The target is a DUF5655 domain-containing protein from Bacteroidota.

Target sequence: MWTCPICAREFTATNQLHSCRERNLGDFLAGKSAHTVDLFDHLITEFLQLAPVKAYPTKSMIALGLKTNFAYVTQLGKNFIDVVFPFDEIYDDNLCFAKIKTVPGTNQHNHHFRMYLKEDINDEVRGFMRKSLEAES

Starting minibinder: NEDEPTEEDVATAEQILALLKERVEAARRRGEAGSKAAIRYSRAYQSYAGRPLWLAIYLRDRDEPRVLNKLLEFARDAGDTELLALLERFQ

Predicted starting complex, target first:
């Protein structure tokens, strides 16, 4: 059983080709400032340098997926975006994560990264982006 | 408003960033850029360089004072009394 990361439809074959409603992402970005949309586009461009990731809306956020969802854009703010990396370790010394919150009853540690400028994706953050994709293998 | 950083909070955050940068540069000159203290300071600086307002916002965060507590830990572990003094504003 495979759930499409873009449209959330279920299929019996992994990565089954089908018509997908990519316009749902446009609905999430509608009404956001040009700067905020540019930050989101830059985040996706950076991830695409690492793997063929896809972005799709859920009810409250934009999920980033490859085989499974590995990160989430949880807020499209006035002049920033918030990105969450769920890891099974706590990277406590890395202040690029202004908040780290554990999902109750789990080993899921949500690392919150707020991006104000394209340069906020630096070598440290790229390292964590790679780490999030390694969990996909 | 009362929840936003004051001008003094932002000015102190600027001083914290300048100090972090100075410590990282000093460690590089001494061949100590790979030490735990230098790495911690370098990462903290890189996260907030040019953003003293946002650093001040997170240093004031009473609900989850993670940034303050980690900078206090870094400063204590390094014996950095000057950084500890600056951080007192937010305690």
């Amino acid at each position: 059983m495979w759930t499409c990361p873009i449209c959330a439809r279920e299929f019996t074959a992994t990565n089954q080709l089908h018509s997908c409603r990519e316009r749902n992402l446009g609905d999430f970005l509608a009404g956001k400032s040009a700067h905020t949309v540019d930050l989101f586009d830059h985040l996706i461009t950076e991830f695409l340098q690492l793997a063929p990731v896809k972005a799709y809306p859920t009810k409250s956020m934009i999920a980033l997926g490859l085989k499974t969802n590995f990160a989430y854009v949880t807020q499209l703010g006035k002049n920033f975006i918030d990105v969450v990396f769920p890891f099974d370790e706590i990277y406590d010394d890395n202040l690029c994560f202004a908040k780290i919150k554990t999902v109750p009853g789990t080993n899921q540690h949500n690392h919150h990264f707020r991006m104000y400028l394209k340069e906020d994706i630096n070598d440290e953050v790229r390292g964590f982006m790679r780490k999030s994709l390694e969990a996909e293998s | 408003n009362e929840d936003e950083p004051t001008e003094e909070d932002v000015a102190t955050a600027e001083q914290i960033l300048a100090l972090l940068k100075e410590r990282v540069e000093a460690a590089r000159r001494r061949g100590e850029a790979g030490s735990k203290a230098a790495i911690r300071y370098s990462r903290a600086y890189q996260s907030y360089a040019g953003r003293p307002l946002w650093l001040a916002i997170y240093l004031r965060d009473r609900d989850e004072p993670r940034v303050l507590n980690k900078l206090l830990e870094f400063a204590r572990d390094a014996g950095d009394t000057e950084l500890l003094a600056l951080l007192e504003r937010f305690q």

The structures and outcomes here are all computational: a prediction, not an assay, decides each verdict.

The first mutant carries I57→H in the binder's third helix, where the isoleucine has no steady contact with the target. It is predicted to bind far more tightly and becomes the baseline. The histidine rests against target Y116 and hydrogen-bonds to it, a pairing that probably suits a small polar ring. Contacts shift elsewhere too: binder E4, S47 and R51 reach target N79, N122 and E119, while S47 loses its bond to the target's C96 backbone.

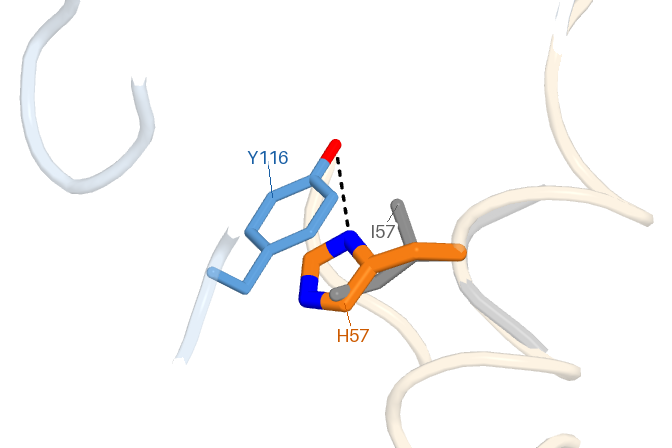
I57→H beside target Y116, with the old binder laid onto the new pose, the old side chain gray, the new one orange and target residues blue. Each close-up shows one of several predicted models, with close polar atoms joined by dashes; only those that persist from model to model count as bonds in the text.

F74→W changes a ring in the fourth helix that lies against target D93 and L95. This mutant comes out ahead in the prediction and is the new baseline. Tryptophan touches the same residues, so its broader ring may simply cover them better.

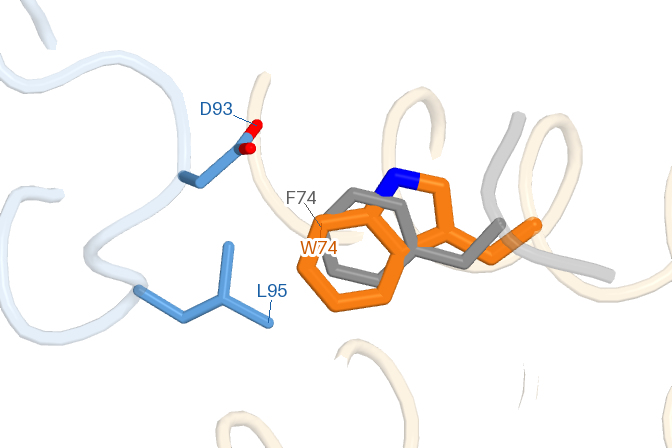
F74→W with target D93 and L95.

In the second helix, Q46→E replaces a glutamine that only grazes target N122. The swap is predicted to be neutral and is not kept. Glutamate is just as peripheral, which probably explains why its charge matters little.

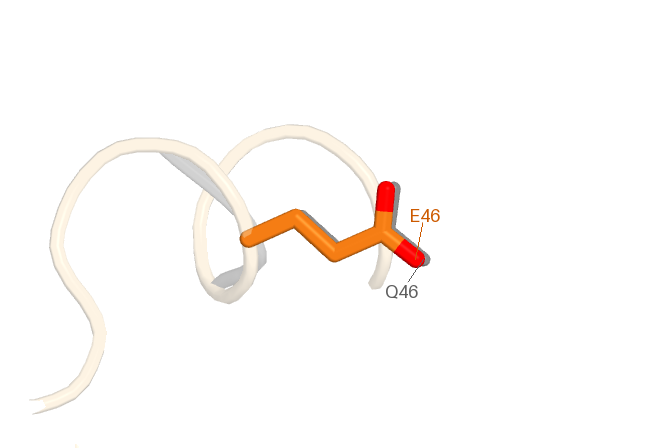
Q46→E, with no target residue close enough to draw.

I39→T, in the same helix, alters a residue with no lasting hold on the target. Predicted binding is about the same, so the baseline stands. Threonine also stays clear of the interface, and binder R51 loses touch with target E119 at no evident cost.

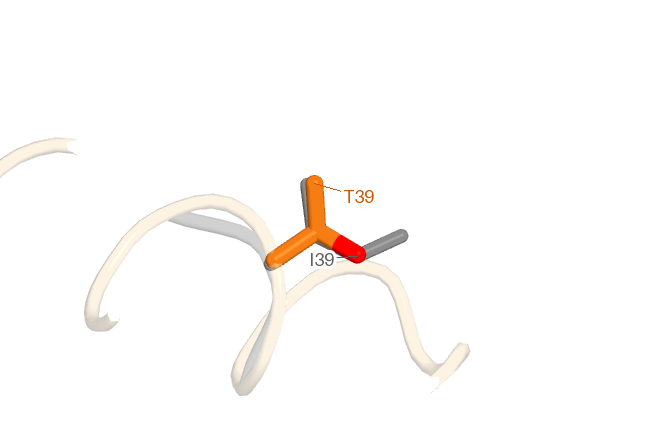
I39→T, with no target residue near enough to show.

R51→K exchanges one positive residue for another in the loop between the second and third helices, where arginine leans on target E119. The mutant is predicted to bind far more weakly and is dropped. Lysine forms a salt bridge with target D120, but other contacts rearrange, and the binder's E4 and S47 lose their bonds to target N79 and N122. Arginine's longer reach and flat tip may support a pose that charge alone cannot.

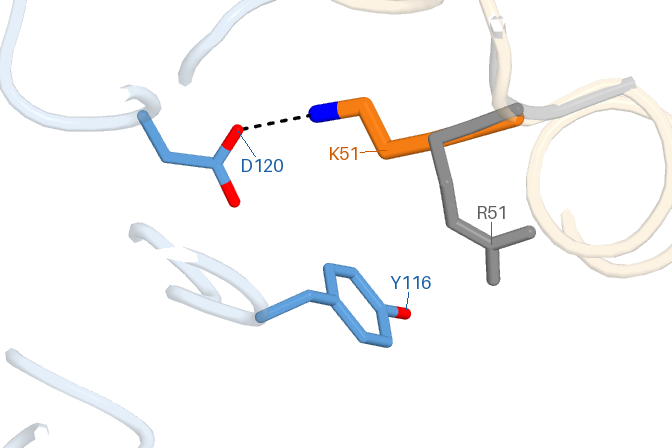
R51→K with target Y116 and D120, the old binder laid onto the new pose.

L71→I reshapes a fourth-helix side chain that sits against target L95. The prediction shows no real change, and leucine stays. Isoleucine makes the same contact, suggesting that either nonpolar shape fits.

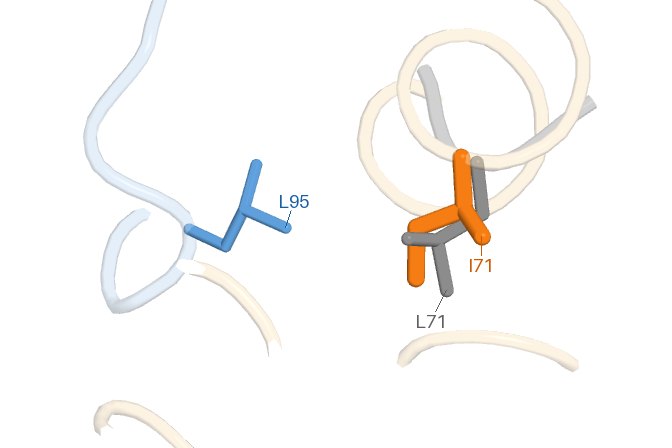
L71→I next to target L95.

Next is W54→F in the third helix. The tryptophan contacts target C96, F113 and D120 and hydrogen-bonds to the backbone of R114. The swap is predicted to be deleterious and is set aside. Phenylalanine still meets F113 and D120, but loses C96 and the hydrogen bond. Its lack of any polar group is a likely cause.

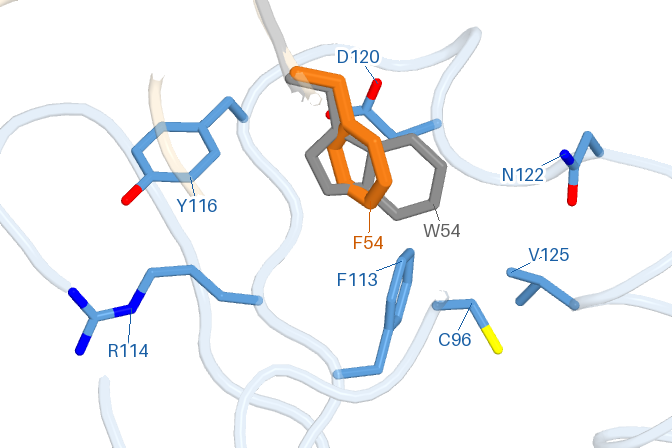
W54→F among target residues including C96, F113, R114 and D120.

K70→I replaces a fourth-helix lysine that forms salt bridges with target D92 and D93 and also touches L95. The mutant comes out behind in the prediction, so lysine remains. Isoleucine keeps only the L95 contact, and binder R66 loses its own salt bridge to D92. This acidic loop appears to need a positive partner.

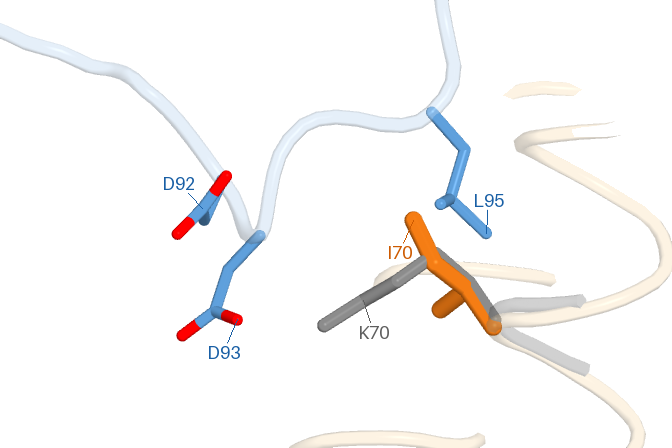
K70→I with target D92, D93 and L95.

H57→R returns to the histidine that lies against target Y116 and hydrogen-bonds to it. Predicted binding is far weaker, and the baseline keeps its histidine. Arginine still touches Y116, but without the hydrogen bond. Since isoleucine lacked that bond too, histidine's geometry is probably what counts here.

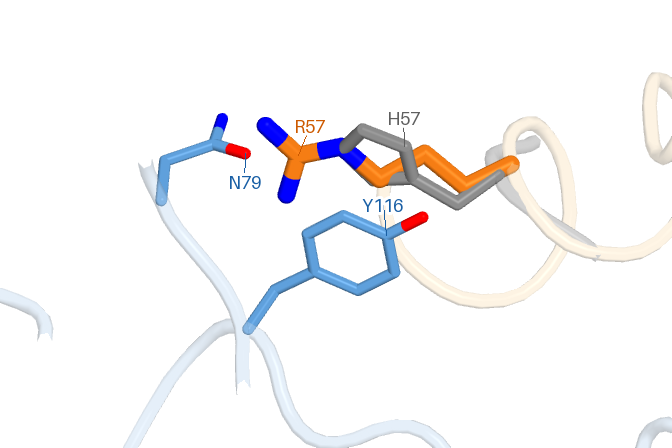
H57→R near target N79 and Y116.

The next mutant combines Y48→F and L53→T. Y48, in the second helix, rests on target L95 and hydrogen-bonds to its backbone, while L53, in the third, just brushes target L117. The pair is predicted to be beneficial and becomes the baseline. F48 keeps the nonpolar contact without the hydrogen bond, and T53 has no steady partner. Binder V67 now reaches target L95, and W54 meets target Y116. Closer packing may explain the gain, but neither swap can be credited alone.

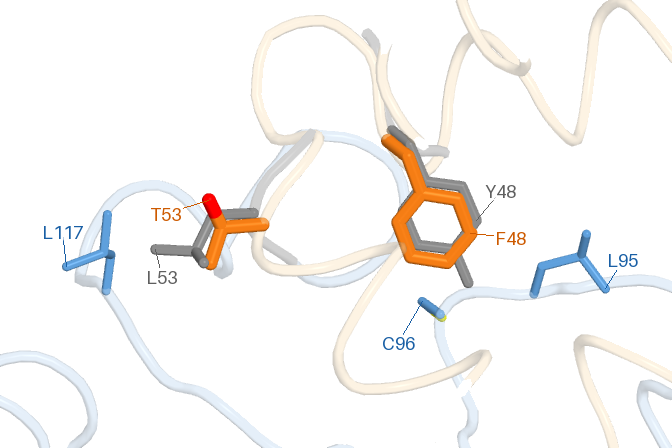
Y48→F and L53→T with target L95, C96 and L117.

E2→D shortens a residue in the binder's N-terminal loop that has no stable target contact. The swap is predicted to be neutral and is left out. Aspartate does touch target F80 and form a salt bridge with target R114, so the contacts don't explain the lack of gain.

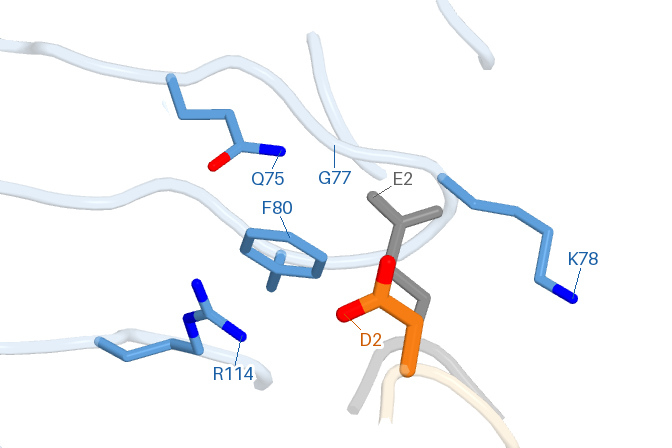
E2→D near target residues including F80 and R114.

A44→L arrives together with R51→K. The alanine, in the second helix, skims target L95, and the arginine now lies along target L117 and E119 with a salt bridge to D120. This mutant falls far behind in the prediction and is discarded. L44 presses against L95 while binder L71 loses that contact, and K51 retains only E119. The earlier result makes lysine the likelier culprit, though crowding by leucine could contribute.

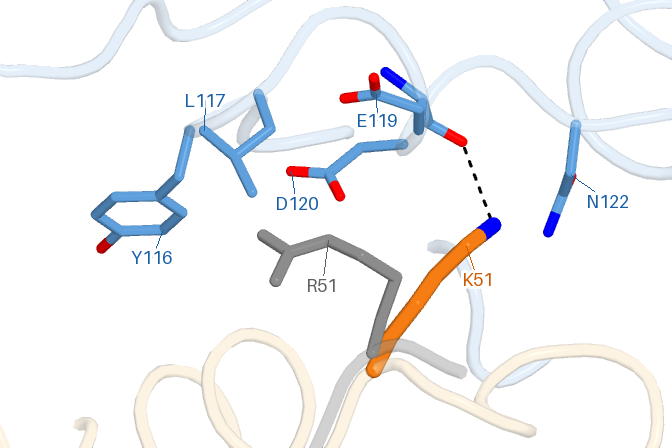
R51→K with target residues including L117, E119 and D120.

W54→H puts a smaller ring where tryptophan contacts target F113, Y116 and D120 and bonds to the R114 backbone. Predicted binding holds about level, and the baseline is unchanged. Histidine gives up F113 but keeps the rest, including the hydrogen bond that phenylalanine could not make. A polar contact may matter more here than ring size.

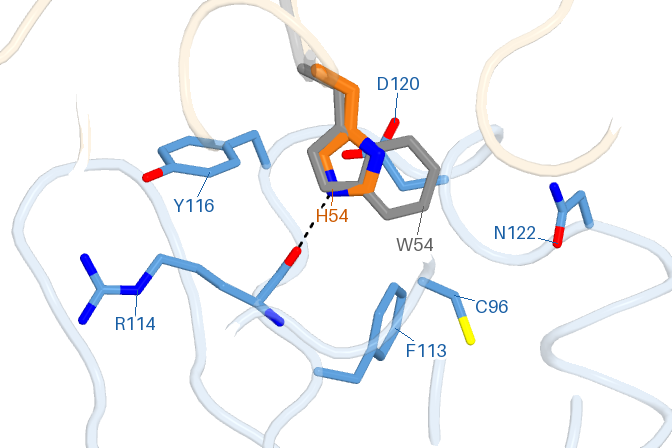
W54→H among target residues including F113, R114, Y116 and D120.

W54→R and W74→L replace both the tryptophan bonded to target R114 and the one covering target D93 and L95. Together they are predicted to be neutral, and neither is kept. R54 trades the backbone bond for a salt bridge with target D120 and still touches Y116. L74 has no steady contact, while binder R43 gains a salt bridge to D93. The new charge pairs may offset the losses, though the swaps' effects cannot be separated.

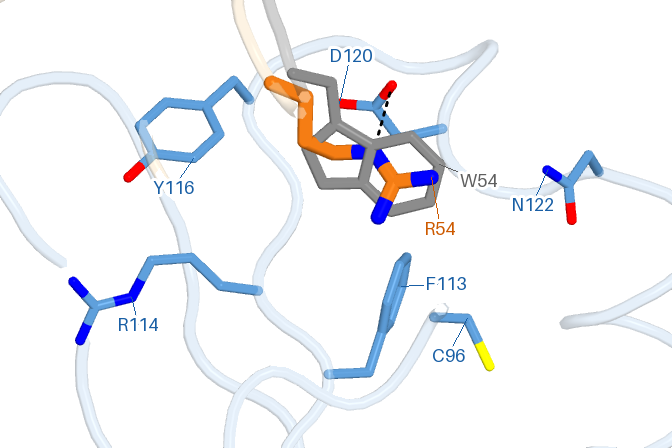
W54→R with target residues including R114, Y116 and D120.

A44→S adds a hydroxyl to the alanine at the fringe of target L95. The mutant comes out even in the prediction, so alanine stays. Serine's contact is equally faint, suggesting that either small residue fits.

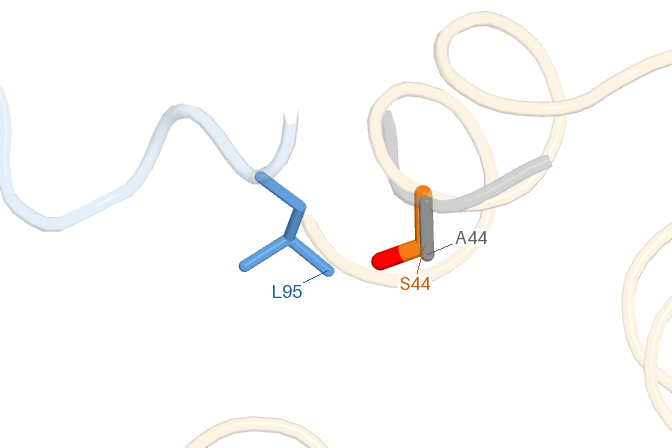
A44→S beside target L95.

R43→K changes a second-helix arginine that lies against target D93. It makes little difference to predicted binding and is not carried forward. Lysine preserves both charge and contact, which seems to be enough at this position.

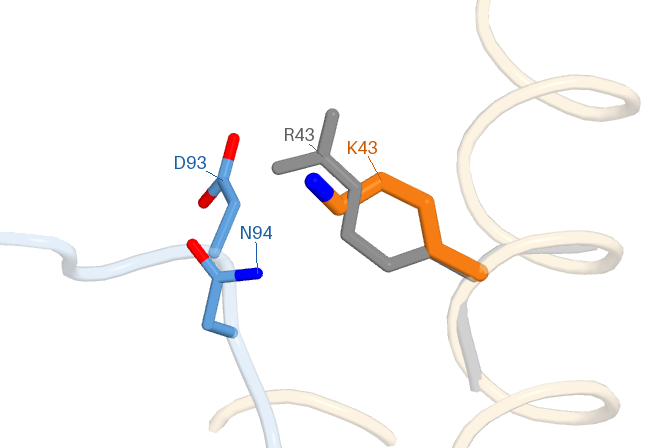
R43→K with target D93 and N94.

Q46→D revisits the glutamine on the edge of target N122. The predicted effect is neutral, leaving the baseline in place. Like glutamate, aspartate hardly reaches N122, so this position probably contributes little.

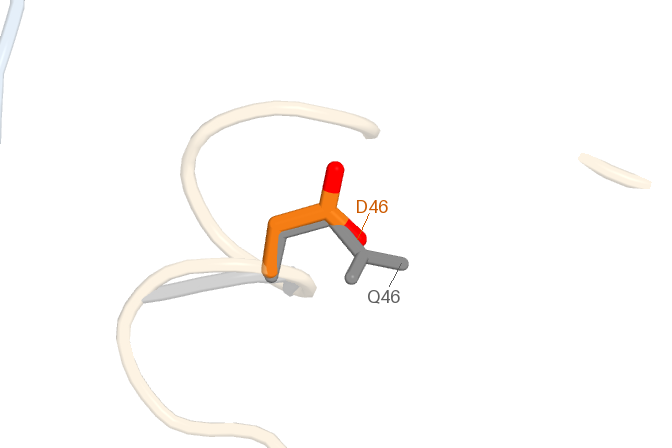
Q46→D, with no target residue close enough to appear.

The best design carries I57→H, F74→W, Y48→F and L53→T. It is predicted to bind far more tightly than the starting binder, and its modelled interface is confident.

Final minibinder: NEDEPTEEDVATAEQILALLKERVEAARRRGEAGSKAAIRYSRAYQSFAGRPTWLAHYLRDRDEPRVLNKLLEWARDAGDTELLALLERFQ

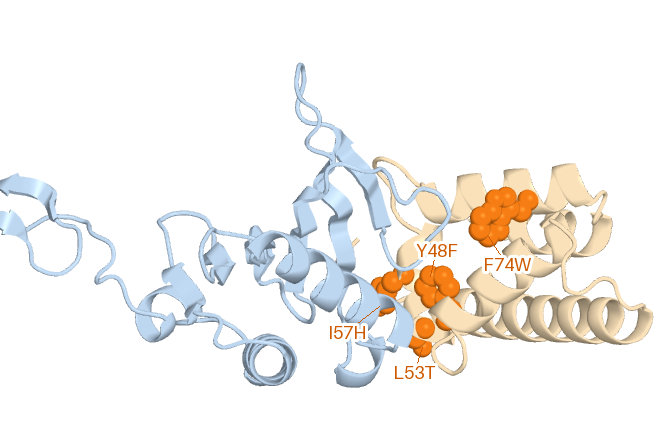
The final complex, with the target pale blue, the binder pale orange and the side chains that differ from the start as orange spheres.

Around target R114 to D120, the predictions favor specific polar partners: histidine at binder position 57 to hydrogen-bond with Y116, and arginine at 51 to lie along L117 and E119 and pair with D120. Position 54 seems to need a side chain capable of a polar contact, with tryptophan or histidine bonding to the R114 backbone.

At target D92 to L95, the predictions favor positive charge beside nonpolar packing. Binder K70 pairs with the aspartates, while F48, V67, L71 and W74 surround L95, with tryptophan preferred over phenylalanine at 74. Binder Y58 and R66 also hydrogen-bond to the target's backbone, though neither was varied.

The swaps to avoid, by these predictions, are lysine at 51, arginine or a return to isoleucine at 57, phenylalanine at 54 and isoleucine at 70. The single swaps tried at binder positions 2, 39, 43, 44, 46 and 71 are tolerated, but bring no predicted gain.